The target is a diguanylate cyclase domain-containing protein from an unclassified Escherichia.

Target sequence: MVFFNTHFFSKNMPRSFSVYEKRNTNITMISCKICNLDALYVNKGVAAGDNAVKNIANVLISNASQMDTIIRIRENIFVMLMPFSSTTALQIQHRQIKSSIVHTIKAMDMILDVDVSYQVINLSKITLEQAISNLISKYH

Starting minibinder: MKDFEIYYVAYGYKIKFIDDKTVKVIDKNGNEYRYTFEEQKKILEENFDPFMLLVFEFAVKFYLK

Folding the sequences together gives this model.
Amino acid sequence: MVFFNTHFFSKNMPRSFSVYEKRNTNITMISCKICNLDALYVNKGVAAGDNAVKNIANVLISNASQMDTIIRIRENIFVMLMPFSSTTALQIQHRQIKSSIVHTIKAMDMILDVDVSYQVINLSKITLEQAISNLISKYH
Amino acid sequence: MKDFEIYYVAYGYKIKFIDDKTVKVIDKNGNEYRYTFEEQKKILEENFDPFMLLVFEFAVKFYLK
């Protein structure tokens, strides 16, 4: 088994384990839904749908900080979890992700309908499971 | 549930859920491994930061629901 060197992580990141514990009660969640993915598969084929998914995933990866985690929770829904964010950094990152998605869609030979939202989750009040279940039920 | 996966950005570490007991892991170098949920939980506890474990524990519960 090959693991990344956690010593590198400790040396190159702030001394933040106490910050980890404090921030574990609040995390920020950005969600990204490709609303017309089914239609894209039907009208443009599998390669086009897979390319749309790949391009949206790459936007999220390109805008993620090192401590972020990206989860694909449905074929057309991604969630990015950010445990180390200031309010200002969140607004900038949210706007950068939206702008990057618009730019990516414009460069593609297809029409994508992508919904981007963000919220702050207080893990002392609800579980991560509850927060994501609520997100999914909002999308119907 | 198809296409359920986690990507830990700092580590280039991807976890794909393949059935109700196991995951497939792809590390930064592209090496693939298969672990039970308990094995993966232990690996995350011993070798990675606590947030990664928290996300994995959520993911198991959510996936099995």
């Amino acid at each position: 088994m090959v693991f990344f060197n956690t010593h590198f992580f400790s040396k190159n990141m702030p001394r933040s384990f106490s910050v980890y514990e404090k921030r574990n009660t609040n995390i920020t969640m950005i969600s990204c839904k490709i609303c017309n993915l089914d239609a894209l598969y039907v009208n443009k084929g599998v390669a086009a749908g897979d390319n749309a998914v790949k391009n949206i995933a790459n936007v999220l990866i390109s805008n993620a900080s090192q401590m972020d985690t990206i989860i694909r929770i449905r074929e057309n829904i991604f969630v990015m979890l950010m445990p180390f964010s200031s309010t200002t950094a969140l607004q900038i990152q949210h706007r950068q992700i939206k702008s990057s998605i618009v730019h990516t869609i414009k460069a593609m030979d297809m029409i994508l309908d992508v919904d981007v939202s963000y919220q702050v989750i207080n893990l002392s009040k609800i579980t991560l499971e509850q927060a994501i279940s609520n997100l999914i039920s909002k999308y119907h | 549930m198809k296409d359920f996966e986690i990507y830990y950005v700092a580590y280039g570490y991807k976890i794909k859920f393949i059935d109700d007991k196991t995951v497939k892991v792809i590390d930064k170098n592209g090496n693939e491994y298969r672990y039970t949920f308990e094995e993966q939980k232990k690996i995350l506890e011993e070798n990675f930061d606590p947030f990664m474990l928290l996300v994995f524990e959520f993911a198991v519960k959510f996936y099995l629901k």

All structures and binding outcomes here are computed predictions, not measurements.

## Mutant 1: E5R

Problem: Binder E5, on the first strand, makes a backbone hydrogen bond with target R72. If we introduce E5R, should we expect improvement?

Solution: No, expect a decline. No reliable bound arrangement emerges, perhaps because the new arginine repels target R72. The starting design remains the current lead.

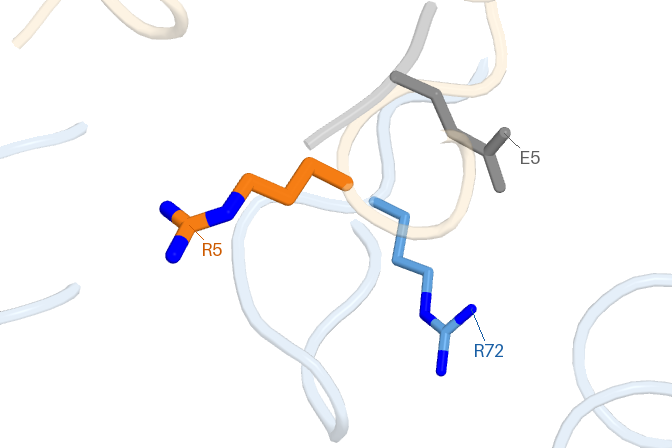
E5R beside target R72, with the old side chain gray, the new one orange and target residues blue. In every panel, a dashed line is a polar contact in that particular model; the description keeps to bonds found in a majority of the models.

## Mutant 2: D3L

Problem: Binder loop residue D3 forms a salt bridge with target R72 but also lies against the negative E75. Does D3L give the target a stronger partner?

Solution: Yes, a far stronger one is predicted, and it becomes the current lead. Leucine touches both target residues. Relief from charge repulsion, along with added nonpolar surface, probably outweighs the lost salt bridge.

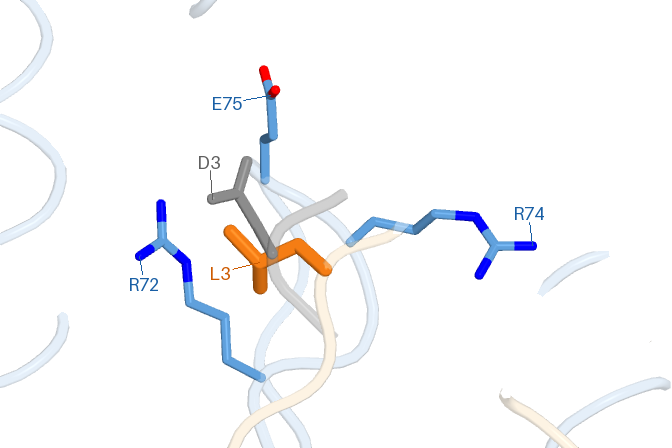
D3L with target R72, R74 and E75.

## Mutant 3: A10S

Problem: Binder loop residue A10 rests against target Q66, their backbones hydrogen bonded. Does A10S improve predicted binding?

Solution: No, it is a regression. Serine bonds instead to the backbone of target M67, the binder shifts, and its V9 loses target Q66. The hydroxyl may pull the loop out of place.

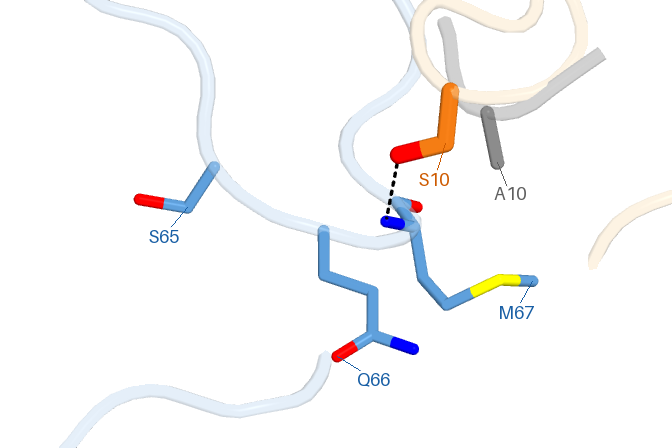
A10S with target S65, Q66 and M67.

## Mutant 4: F62A

Problem: Binder F62, on the second helix, lies against target R74, I132 and I136. Should we expect F62A to help?

Solution: No, expect a steep decline. Alanine makes no lasting contact, though binder Y11 and P50 now reach target F9 and F17, respectively. A methyl group probably cannot cover the surface that the ring does.

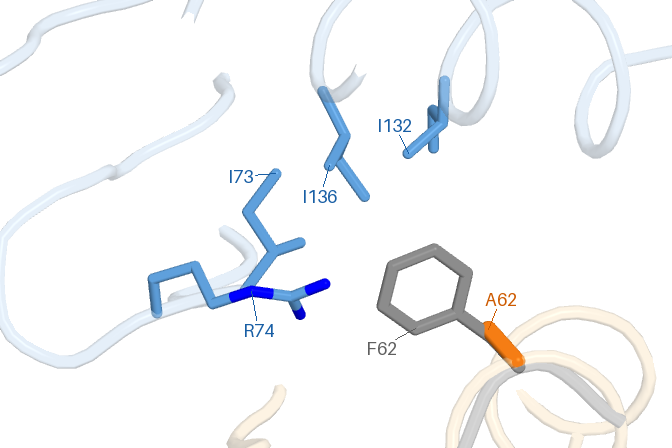
F62A with target I73, R74, I132 and I136.

## Mutant 5: V9Y/F51L

Problem: Binder loop residue V9 touches target A64, Q66, D68 and I70, bonding backbone to backbone with D68. Binder F51, on the second helix, meets target I27, L81 and P83. Does V9Y/F51L make a stronger partner?

Solution: No, a far weaker one is predicted, with no dependable placement on the target. Tyrosine could crowd the loop, or leucine could underfill the hydrophobic patch, but their effects cannot be separated.

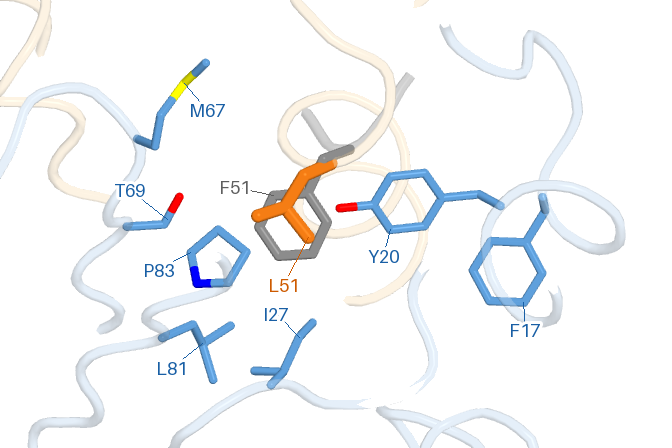
F51L with target residues including I27, L81 and P83.

## Mutant 6: Y7T

Problem: Binder Y7, on the first strand, covers target I61 and I70 and pairs with the backbone of I70. Is Y7T an improvement?

Solution: No, predicted binding falls. The backbone bond survives, but the packing against both isoleucines goes, and binder V9 loses target Q66. Threonine suits a strand, yet seems too short here.

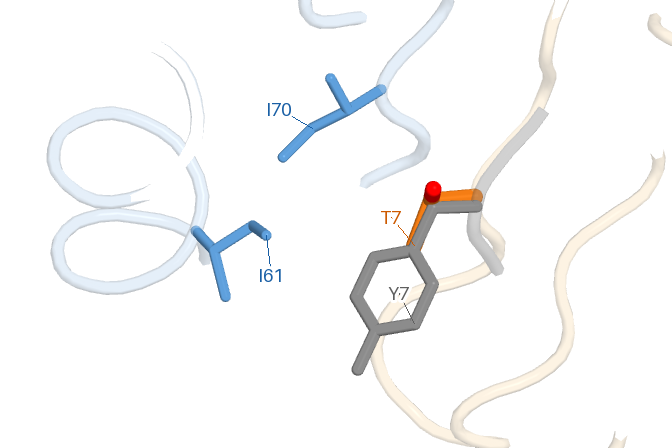
Y7T with target I61 and I70.

## Mutant 7: F4I

Problem: Binder F4, on the first strand, sits against target I71 and I73. If we introduce F4I, should the binder improve?

Solution: Yes, improvement is expected, and the current lead becomes D3L/F4I. Isoleucine only grazes target I71 and R72, and binder V9 loses target I70. The contacts do not explain the gain, though isoleucine's preference for strands might contribute.

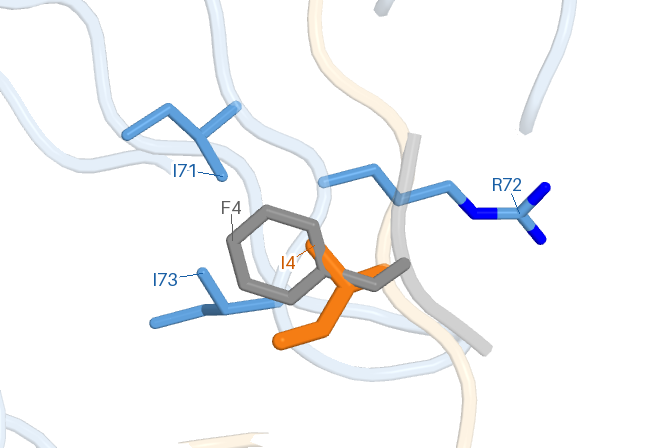
F4I with target I71, R72 and I73.

## Mutant 8: F62I

Problem: In the current lead, binder F62 touches target R74 and I132. Does F62I offer the target a stronger partner?

Solution: No, the prediction is a much weaker one. Isoleucine meets target E129 instead, while binder I6 picks up target I71. Taken with F62A, this suggests that hydrophobicity alone is insufficient and that the ring's reach or flat shape matters.

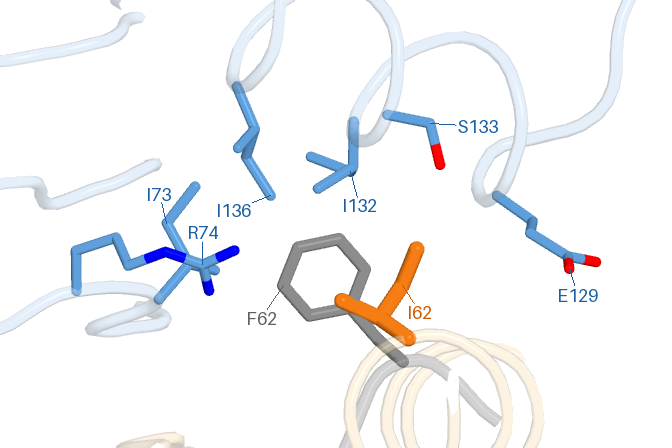
F62I with target residues including R74, E129 and I132.

## Mutant 9: E5D

Problem: Binder E5 now adds packing and a salt bridge to its backbone bond with target R72. Does E5D improve binding?

Solution: No, a regression is predicted. Only the backbone bond remains at this position, although binder V9 regains target I70. Aspartate keeps the charge but is one methylene shorter, apparently too short for the salt bridge.

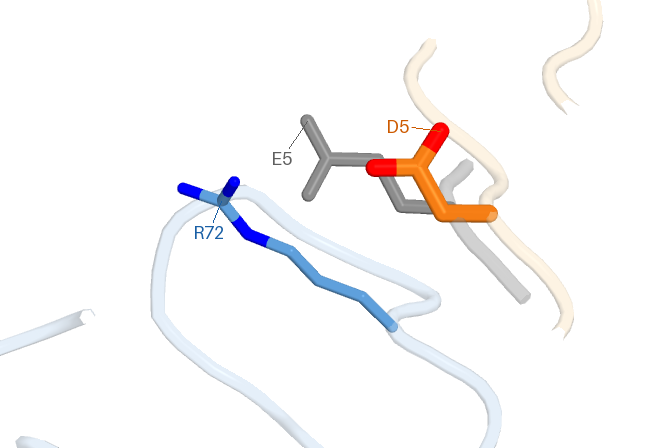
E5D with target R72.

## Mutant 10: L3Q

Problem: Binder loop residue L3 leans on target R72. Should we expect a gain from L3Q?

Solution: No, expect a large decline. Glutamine touches target E75 and forms a backbone hydrogen bond with R74, but leaves R72. Since neutral glutamine also fares poorly, leucine's advantage over aspartate probably involves nonpolar packing as well as charge removal.

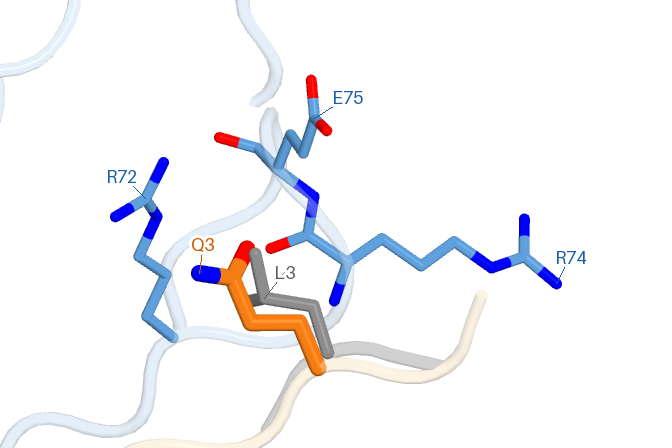
L3Q with target R72, R74 and E75.

## Mutant 11: F48R/K65Q

Problem: Binder loop residue F48 touches target F9, while the binder's terminal K65 has no persistent contact. Does F48R/K65Q make a stronger partner?

Solution: Yes, a stronger one is predicted, and both substitutions join the current lead. Binder R48 only brushes target M13, and binder Q65 stays free. Elsewhere, binder P50 meets target E21, and binder K61 forms a salt bridge with target E129. The benefit may be indirect, and neither substitution can be credited alone.

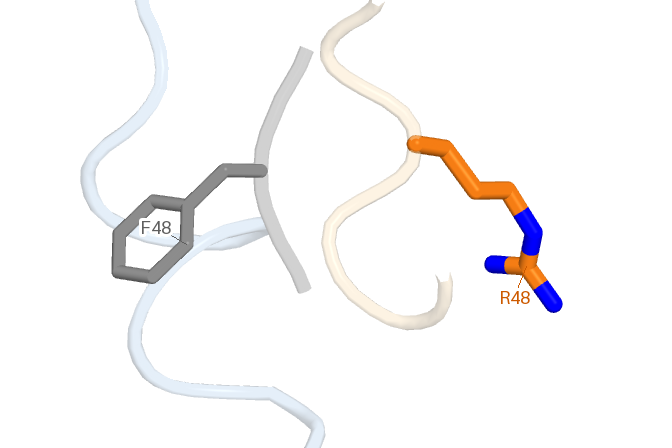
F48R, with the old binder overlaid on the new pose and no target residue near enough to draw.

## Mutant 12: P50A/V55I

Problem: On the binder's second helix, P50 touches target E21 and V55 touches target I71. Does P50A/V55I represent an improvement?

Solution: No, modelled binding worsens. Alanine retains target E21, and isoleucine reaches target T69 and L81 as well as I71, so broader contact need not help. Crowding or lost proline rigidity could be responsible, but this pair cannot tell us which.

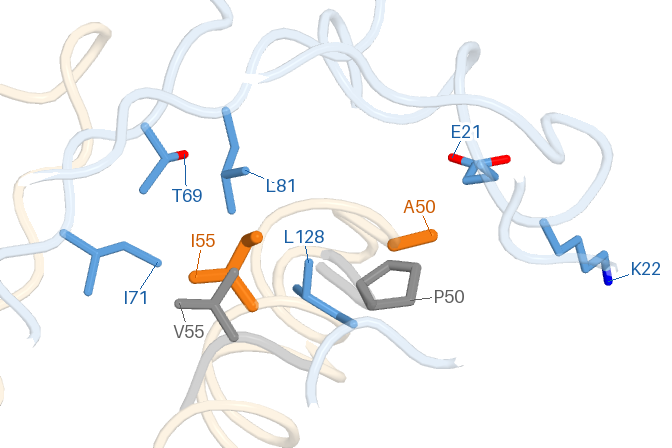
P50A/V55I with target residues including E21, T69, I71 and L81.

## Mutant 13: E5D

Problem: With F48R/K65Q in place, binder E5 still holds target R72 by backbone bond, packing and salt bridge. If we introduce E5D here, should we expect improvement?

Solution: No, expect a sharp decline. Again only the backbone bond persists, and this time the binder shifts. Insufficient reach remains the likely cause, with a cost that seems to depend on the surrounding design.

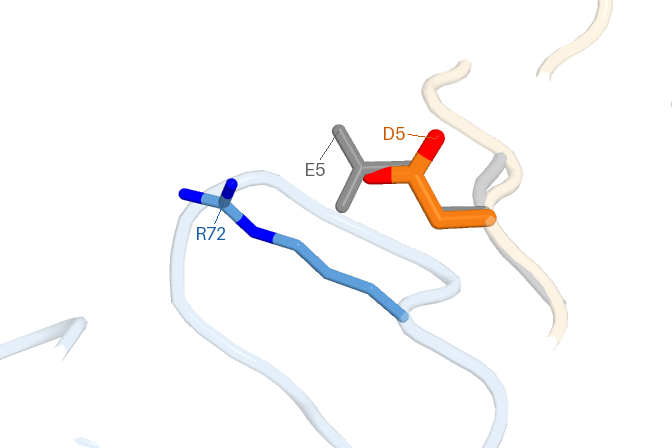
E5D beside target R72.

## Mutant 14: P50A

Problem: Binder P50 begins the second helix, against target E21. Does P50A alone give a stronger partner than the current lead?

Solution: No, a weaker one is predicted. Alanine loses target E21 and only skims F17 and Y20. Because P50A/V55I declines even with that contact intact, proline's value may lie in shaping the start of the helix.

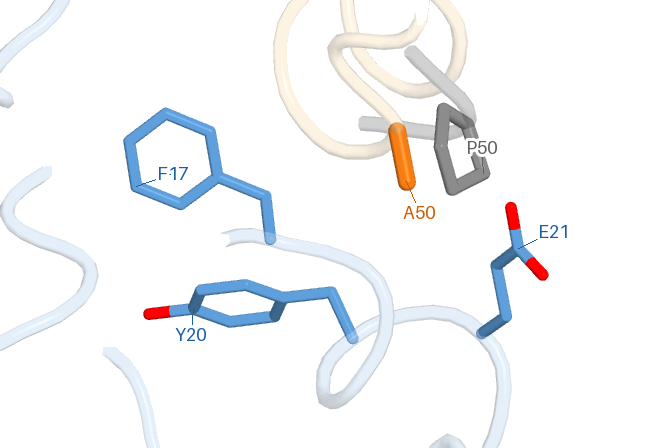
P50A with target F17, Y20 and E21.

## Mutant 15: L3M

Problem: Binder L3 now lies against both target R72 and E75. Does L3M improve predicted binding?

Solution: No, it is a step back. Methionine keeps both contacts, and binder E46 gains a hydrogen bond to target T6, so the contacts leave the decline unexplained. A more flexible side chain may cost more to hold still.

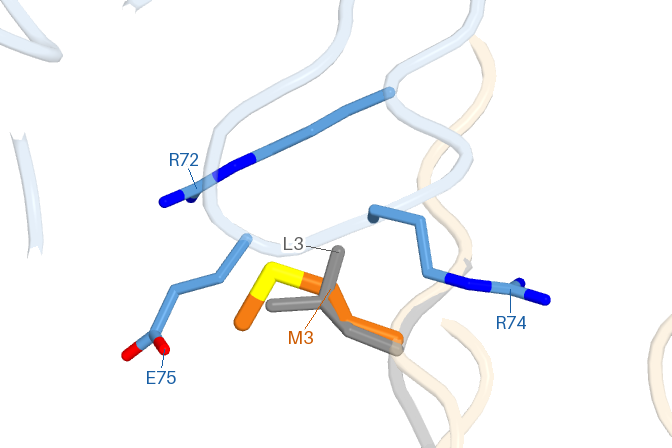
L3M with target R72, R74 and E75.

## Mutant 16: E5K/F51R

Problem: Binder E5 pairs with target R72, while binder F51 nestles among target Y20, I27, L81 and P83. Should we expect E5K/F51R to help?

Solution: No, expect a severe decline, with no convincing bound arrangement. Lysine may repel target R72, and arginine would bring charge into a hydrophobic patch. Either or both could be responsible.

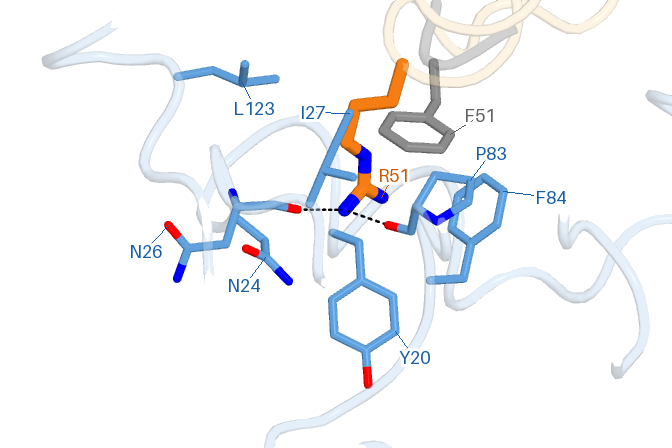
F51R with target residues including Y20, I27 and P83.

## Mutant 17: E5F/V9R

Problem: Binder E5 has its salt bridge to target R72, and binder V9 touches target Q66, D68 and I70. Does E5F/V9R give the target a stronger partner?

Solution: No, a far weaker one is predicted. Both positions keep their backbone bonds. Phenylalanine meets target R72 and F78 without a salt bridge, while arginine lies against target A64 and Q66 and loses I70. The binder shifts, bringing its P50 to target F17 and its F62 to target I73. Lost charge pairing and lost nonpolar packing are both plausible causes.

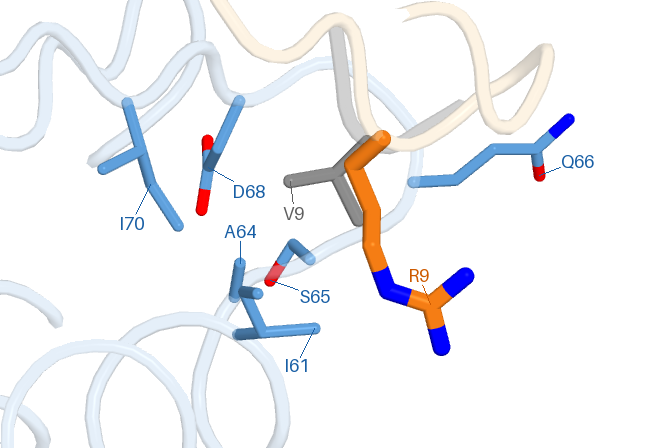
V9R with target residues including A64, Q66, D68 and I70.

## What the predictions favor

The best design is D3L/F4I/F48R/K65Q, predicted to bind far better than the start, with a confidently modelled interface.

Final sequence: MKLIEIYYVAYGYKIKFIDDKTVKVIDKNGNEYRYTFEEQKKILEENRDPFMLLVFEFAVKFYLQ

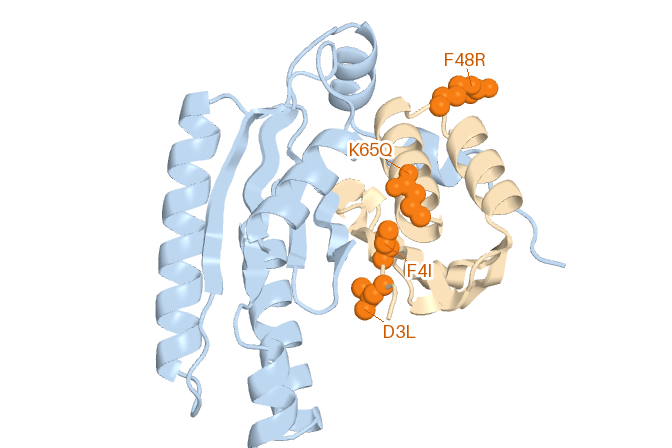
The final complex, with the target pale blue, the binder pale orange and side chains that differ from the start as orange spheres.

The predictions favor a binder whose first strand and following loop pair with the target's backbone at R72, I70, D68 and Q66, through binder positions 5, 7, 9 and 10. Side chains matter even when those bonds survive. Position 5 prefers glutamate, with the charge and length to engage target R72, and position 7 prefers tyrosine to cover target I61 and I70. Leucine does best at binder position 3, isoleucine beats phenylalanine at 4, and alanine beats serine at 10.

On the binder's second helix, the predictions favor proline at 50 and an aromatic ring at 62, against target R74, I132 and I136. Binder F51, V55 and F58 supply further hydrophobic contact, as does V9 in the loop, but their preferences are less certain: F58 is never varied, and the others change only in pairs. R48 and Q65 are likewise favored only as a tested pair.

The predictions argue against a shorter or positive side chain at binder position 5, a polar one at 3, and smaller replacements for the rings at 7 and 62.